# A minibinder interface on the repressor NrdR

The target is NrdR from Alphaproteobacteria, a transcriptional repressor of ribonucleotide reductase genes. The sequence used here may cover just one domain. Its binding site combines a partly hydrophobic helical surface with strands and loops rich in lysine and arginine.

Target sequence: MRCPFCQNEDTQVKDSRPTEDGAAIRRRRQCDKCGSRFTTFERVQLRDLVVLKRSGRRVPFDRDKLARSLAIALRKRPIEPDQVEQMISGIVRKLESSGESEITSETIGEMVMEALRNLDSVA

Starting binder, 70 residues: HETMEERAERLAREMFNETMAGLRANGYTKENLEYYKLKVIMSYLMEFDSPEEQIEALDLLDKYLEEALQ

All structures and binding effects described here are computed, and none has been measured. Each mutant is made from the baseline, the best design so far, and compared with it. Replacements are always in the binder.

## Helix 2 and its surroundings

Following K30E/M46E, how does the binder compare with the starting baseline? It is predicted to bind comparably, so the baseline stays. In the binder's loop, Met46 rests against target Lys65, Leu66, Ser105 and Ile108. Glu46 trades Leu66 for target Val51 and forms a salt bridge with Lys65, which may offset the loss of a hydrophobic side chain. Binder position 30 makes no lasting contact in either form.

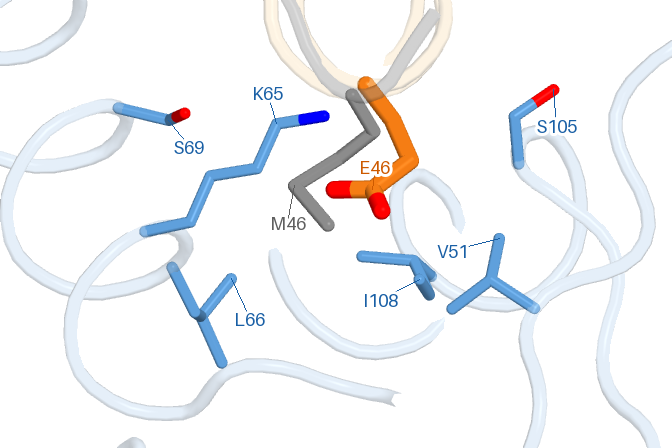
M46E, with the old side chain in gray, the new one in orange and target residues, including Val51, Lys65 and Ile108, in blue. Only one of the repeated predictions is pictured each time, with dashes for its possible hydrogen bonds; the discussion ignores those that don't recur across predictions.

Is M15Q/N32Q likely to hurt the interaction? Yes, predicted binding weakens, and the mutant is dropped. On helix 1, Gln15 lies against target Arg54 as Met15 does and adds a hydrogen bond, while binder position 32 stays out of steady contact. Elsewhere, binder Leu38 shifts partners and Met46 loses target Leu66, so the new bond may not repay the disturbed packing.

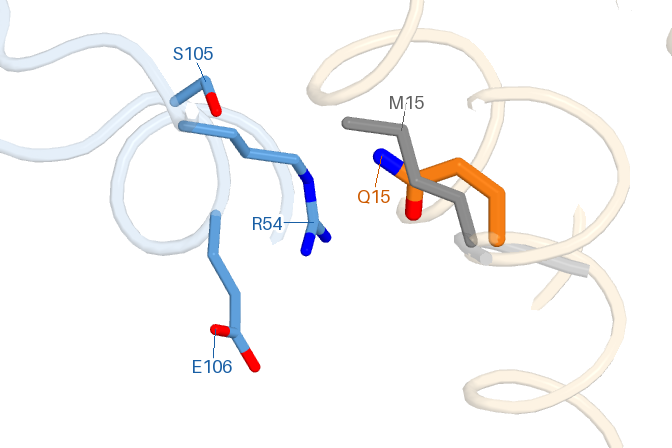
M15Q beside target Arg54, Ser105 and Glu106.

Does K39T/D62W retain, exceed or fall short of the baseline's binding? It falls short in the prediction and is set aside. Lys39 on helix 2 reaches target Glu110 and Met113, whereas the shorter Thr39 meets only Gly109. On helix 3, Trp62 gives up the salt bridge from Asp62 to target Arg75 and finds no stable partner. Either loss could be responsible.

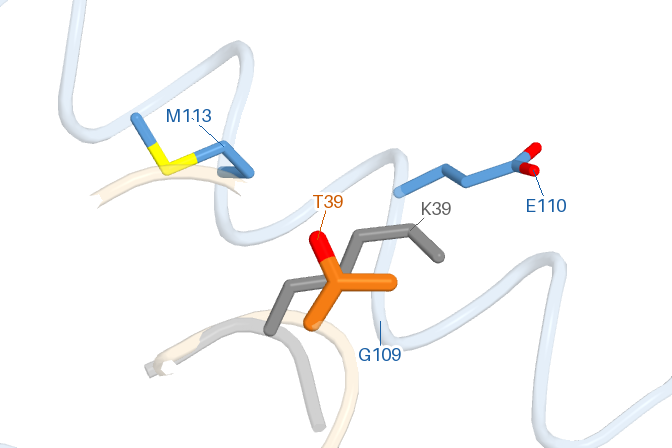
K39T with target Gly109, Glu110 and Met113.

If we swap in L45Y/K63E, does the binder hold the target any differently? Yes, it is predicted to hold better, and this mutant becomes the baseline. At the end of helix 2, Leu45 touches target Ser69 and Ile72. The larger Tyr45 lies against Lys65, Leu66, Ser69 and Ile108, and the whole binder shifts, with its Ser43 gaining a hydrogen bond to target Arg54. Glu63 on helix 3 has no steady contact, though its charge may suit this basic site, so neither replacement can take sole credit.

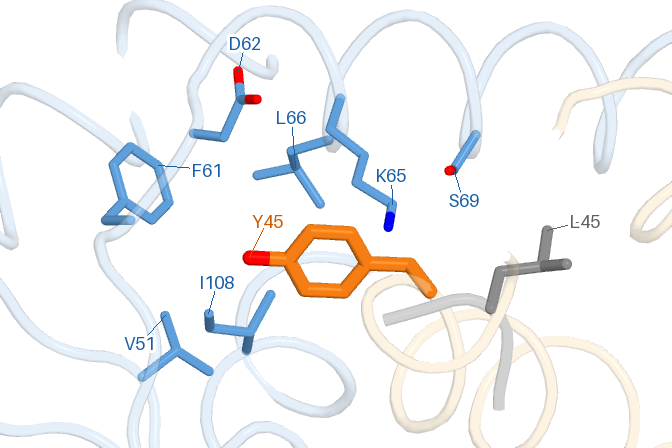
L45Y among target Lys65, Leu66, Ser69 and Ile108.

How does S43H/I55K compare with this new baseline? Its predicted binding is far worse, and it is discarded. The small Ser43 hydrogen-bonds with target Arg54 and Ser105, while His43 turns to Glu106, suggesting that a ring cannot fit the same way. On helix 3, Ile55 only grazes target Ile72 and Arg75. Lys55 lies against Ile72, bringing a charged residue to a hydrophobic partner.

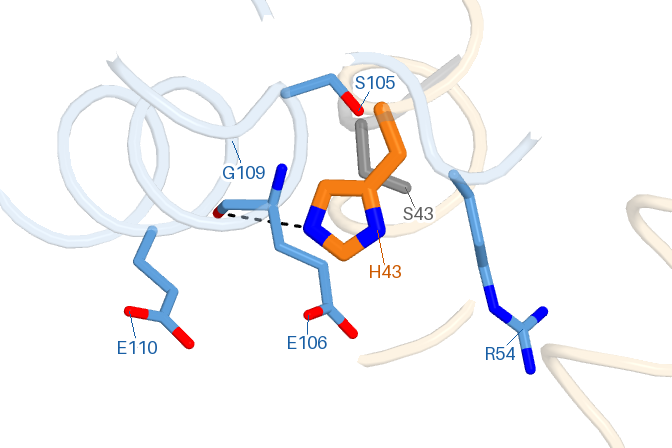
S43H near target Arg54, Ser105 and Glu106.

Should we expect E34K/Y45E to harm binding? Yes, the modelled interaction is weaker, so the baseline stands. Lys34 loses the salt bridge that Glu34 makes from helix 2 to target Arg77. Glu45 gives up the tyrosine's contacts with target Lys65 and Ile108 and sits beside Leu66 and Leu70, where burying a carboxylate is probably costly.

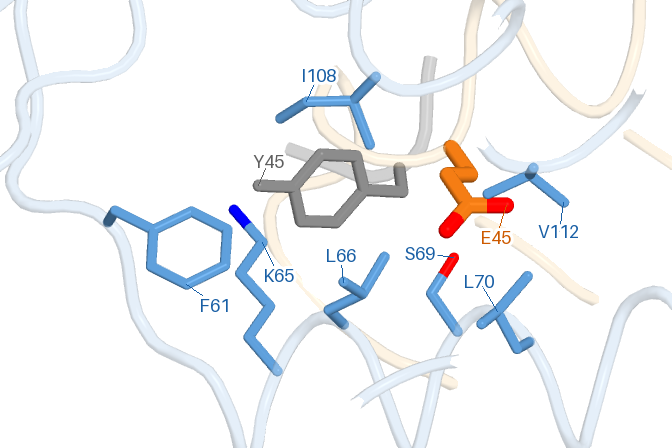
Y45E with target Leu66, Ser69, Leu70 and Ile108.

Does E47A/I55F match, beat or trail the baseline? It is predicted to trail by a wide margin and is not kept. Ala47 loses the hydrogen bond from the loop's Glu47 to the backbone of target Arg54. Phe55 meets target Ile72 and Arg75 more fully than Ile55 does, but that extra packing does not rescue the pair.

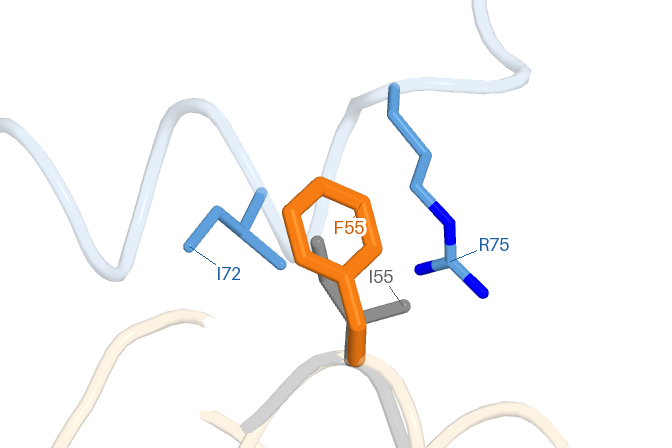
I55F beside target Ile72 and Arg75.

With M42F alone, does the binder's hold change? Yes, its computed hold is much weaker, so Met42 stays. From the middle of helix 2, methionine contacts target Ser69, Leu70 and Val112. Phenylalanine leaves Ser69 and adds Ala73, Leu74, Met113 and Leu116, while binder Leu38 loses its contact with Leu116. The rigid ring touches more of the target but probably fits this hydrophobic groove less well than a flexible chain.

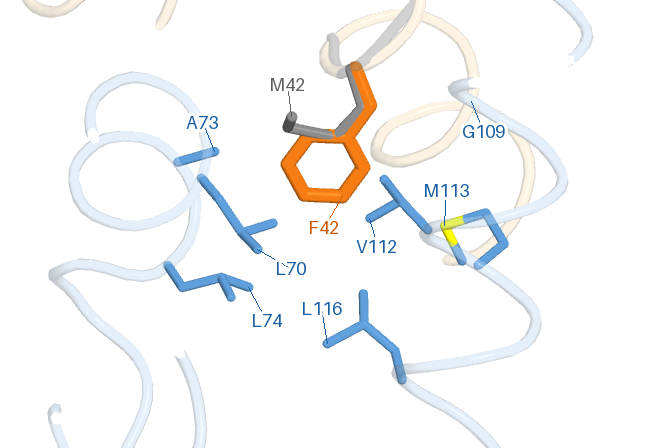
M42F among target Leu70, Ala73, Val112, Met113 and Leu116.

## The loop and its flanking helices

After E47D, how does binding compare? It is predicted to be about the same, and the baseline is unchanged. The shorter Asp47 loses the hydrogen bond to the backbone of target Arg54 but forms a salt bridge with neighbouring Lys53. Either acid can apparently find a partner on this basic patch.

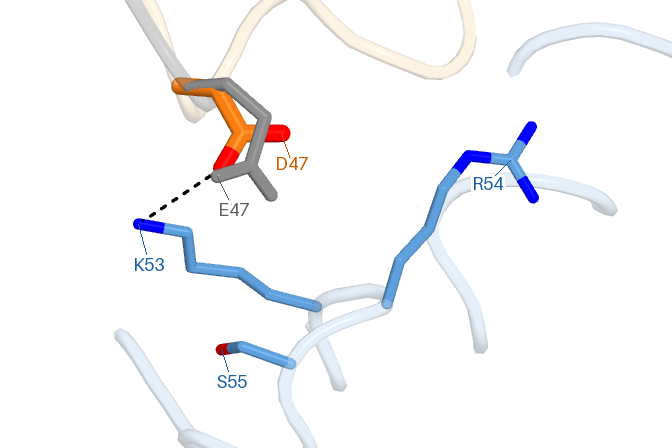
E47D near target Lys53, Arg54 and Ser55.

Is E18L/E47A likely to weaken the interaction? Yes, the prediction is worse, and the mutant is left behind. Leu18 on helix 1 cannot keep the salt bridge between Glu18 and target Arg54. Ala47 again loses its hydrogen bond and only brushes target Lys53. Removing both acids probably leaves this positive patch poorly matched.

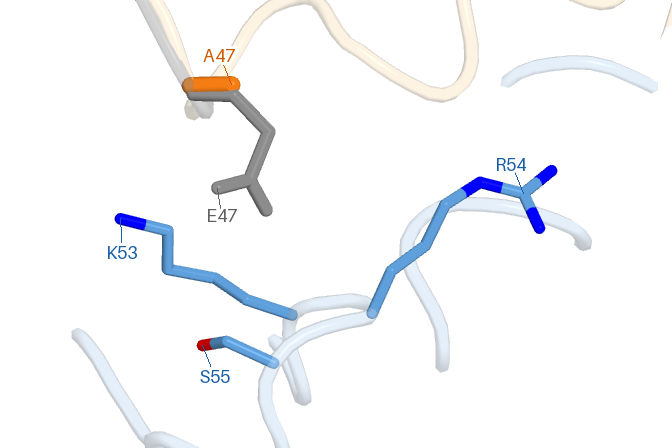
E47A with target Lys53, Arg54 and Ser55.

Does K39T/E47Q retain the baseline's binding, exceed it or fall short? It is predicted to fall far short and is dropped. Thr39 keeps only a trace of the lysine's contact with target Glu110 and Met113. Gln47 is about the size of glutamate, yet loses the bond to the backbone of target Arg54. That suggests charge matters at binder position 47, although Thr39 may share the blame.

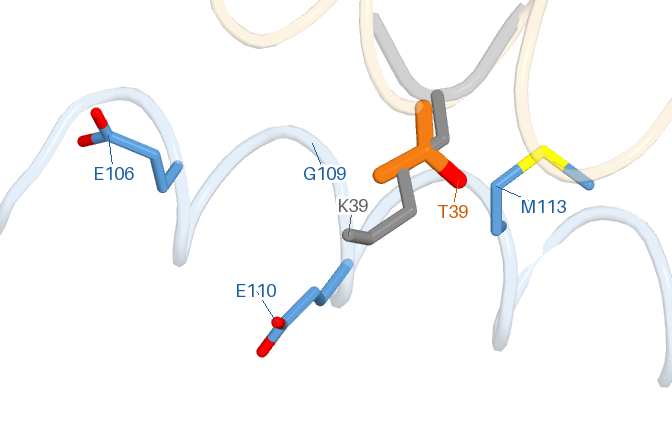
K39T near target Glu106, Gly109, Glu110 and Met113.

If we introduce Y35G/M42I, does the binder grip any differently? Yes, its modelled grip loosens, so neither replacement is kept. Gly35 nearly abolishes the contact between Tyr35 and target Met113, and glycine also tends to destabilize helices. The branched Ile42 keeps target Leu70 and Val112 but exchanges Ser69 for Gly109, and may fill the groove less well than methionine.

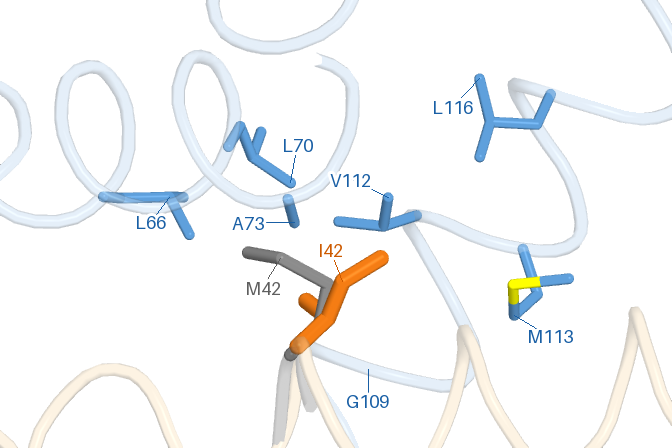
M42I among target Leu70, Gly109 and Val112.

Following P51D, how does the binder compare with the baseline? It is predicted to bind better and becomes the new baseline. Near the start of helix 3, Pro51 only skims target Ile72. Asp51 settles against that residue and forms a salt bridge with target Arg68. This lone replacement accounts for the gain, most plausibly through the new charge pair.

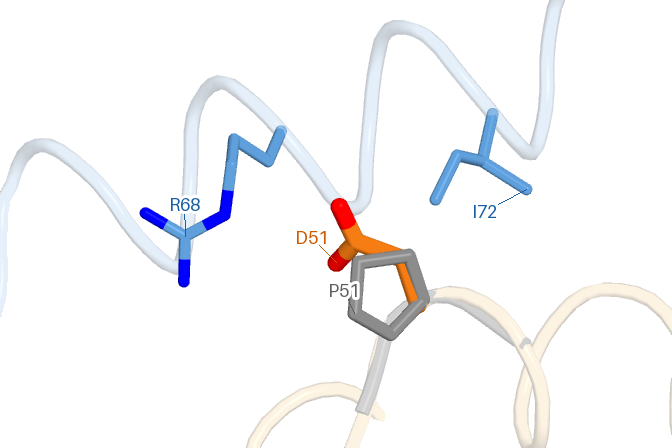
P51D beside target Arg68 and Ile72.

Would Y45L/M46E be expected to hurt the interaction? No, it should actually help, and this mutant is carried forward as the baseline. The restored Leu45 contacts target Leu66, Ser69 and Leu70, releasing Lys65 and Ile108. Binder position 46 moves from target Lys53, Val59 and Lys65 to Val51, Ser105 and Ile108, with no salt bridge from Glu46. Since the earlier mutant containing M46E is neutral, the benefit may depend on the surrounding sequence, but the contacts do not settle why.

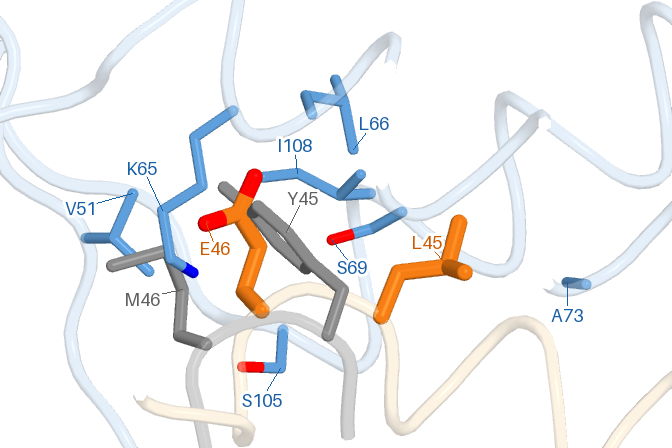
Y45L/M46E with target Val51, Leu66, Ser69, Ser105 and Ile108.

Does E14Q/E47Q equal, surpass or fall below that baseline? Its computed binding falls below, and it is set aside. Binder Glu47 now makes both a salt bridge to target Arg54 and a hydrogen bond to its backbone. Gln47 loses both, although it still touches Arg54 and bonds to target Ser105. On helix 1, Gln14 loses a marginal contact with the same arginine. Reduced negative charge is again a plausible cause.

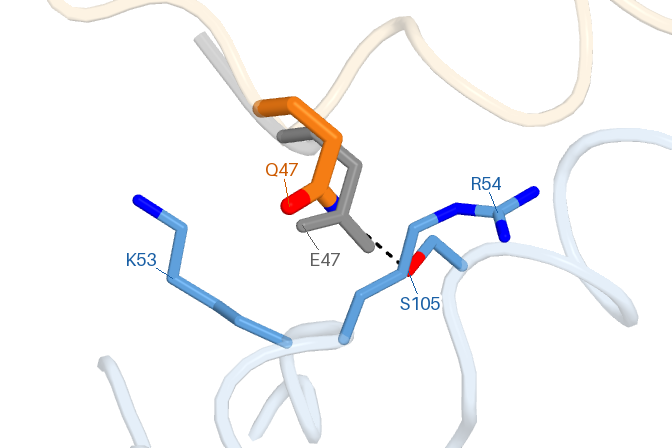
E47Q near target Lys53, Arg54 and Ser105.

## Helix 3 and the surface around target Ile72

If we swap in I55Q/L58W, is the hold any different? Yes, it is predicted to be far weaker, and the baseline stays. Binder Ile55 and Leu58 both lean on target Ile72. The polar Gln55 largely withdraws, while Trp58 covers Ile72 and Ala73, and binder Met42 loses its contact with Ala73. Lost hydrophobic cover, crowding by the large ring, or both could explain the drop.

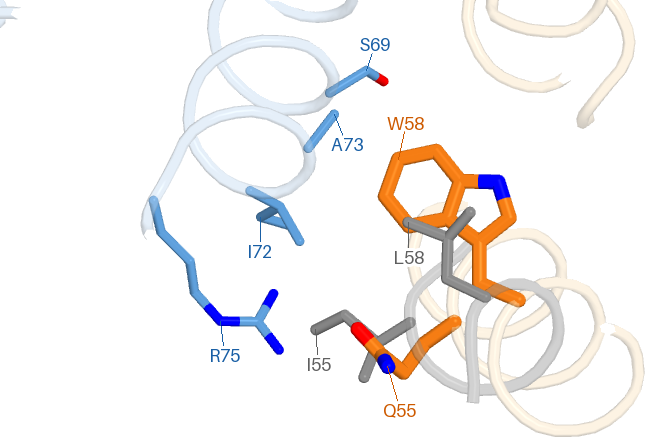
I55Q/L58W with target Ser69, Ile72, Ala73 and Arg75.

How does the binder fare after Y44K/Q54M? Predicted binding is comparable, and the mutant is not adopted. Lys44 puts a positive charge near target Arg54, where Tyr44 provides packing. Met54 gives up the hydrogen bonds from Gln54 to target Ser69 but still touches Ser69 and Ile72 and adds Ala73. That contact, with a new salt bridge from binder Glu14 to target Arg54, may balance the losses.

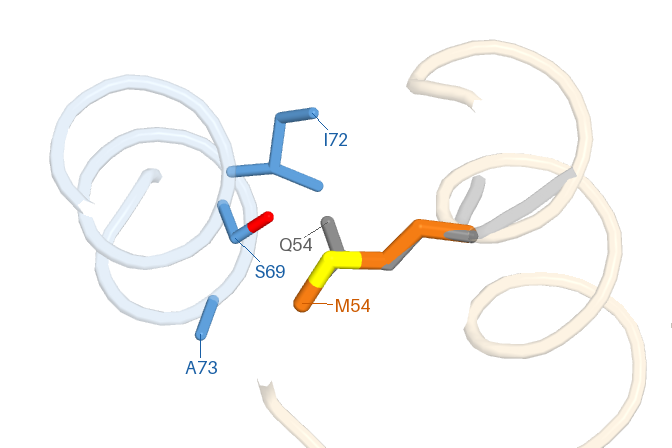
Q54M beside target Ser69, Ile72 and Ala73.

Does L58I retain, exceed or fall short of the baseline's binding? It retains it in the prediction, and Leu58 stays. Ile58 has only a light touch on target Ile72, Ala73 and Arg75, where leucine rests firmly on Ile72. Binder Asp62 loses a salt bridge with target Lys76, but gains elsewhere, such as binder Ile41 meeting target Ala73, may compensate.

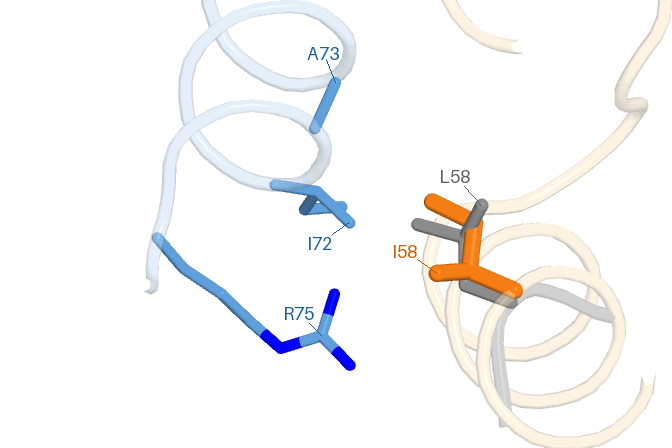
L58I near target Ile72, Ala73 and Arg75.

With Y44W/Q54H, does the binder hold on any differently? Not really: modelled binding is much as before, and the baseline is kept. Trp44 lies against target Arg54 just as tyrosine does. His54 keeps the glutamine's packing with target Ser69 and Ile72 without its hydrogen bonds, again suggesting that those bonds are dispensable.

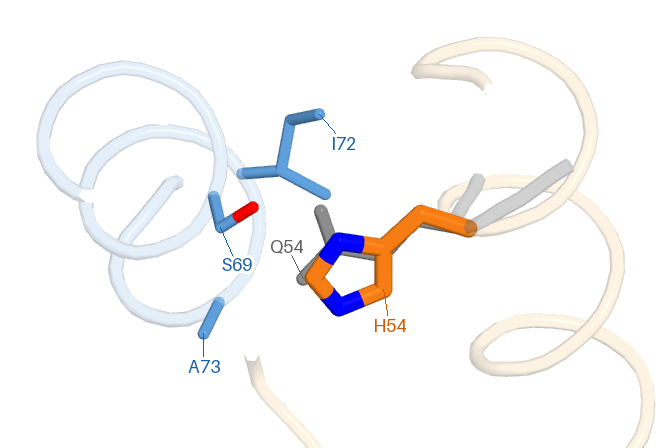
Q54H with target Ser69, Ile72 and Ala73.

## The whole interface

The best design is the baseline reached with Y45L/M46E, and it is predicted to bind far better than the start. It differs from the start by M46E/P51D/K63E, since position 45 has returned to leucine.

Final binder: HETMEERAERLAREMFNETMAGLRANGYTKENLEYYKLKVIMSYLEEFDSDEEQIEALDLLDEYLEEALQ

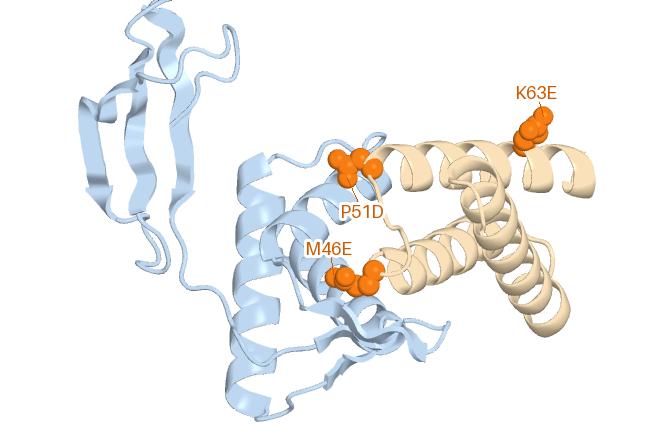
The final complex, with the target in pale blue, the binder in pale orange and side chains that differ from the start as orange spheres.

The predictions favor a hydrophobic centre bordered by acids. On binder helix 2, flexible Met42 suits the groove around target Leu70 and Val112, supported by Tyr35 and Leu38 against target Met113. Binder position 45 accommodates leucine or tyrosine, with leucine beside Glu46 in the best design. On helix 3, Ile55 and a medium-sized aliphatic residue at 58 suit the surface at target Ile72.

Around this centre, the predictions favor an acid at binder position 47 facing target Lys53 and Arg54, and aspartate at 51 facing target Arg68. Binder Asp49, Asp59 and Asp62 supply further salt bridges. The small Ser43 and long Lys39 appear worth keeping, while binder positions 44 and 54 tolerate the pairs tried.

The clearest thing to avoid is phenylalanine at binder position 42. Evidence from paired replacements also argues, less directly, against a neutral residue at 47, threonine at 39, glutamate at 45, polar residues at 55 and bulky rings at 43 or 58.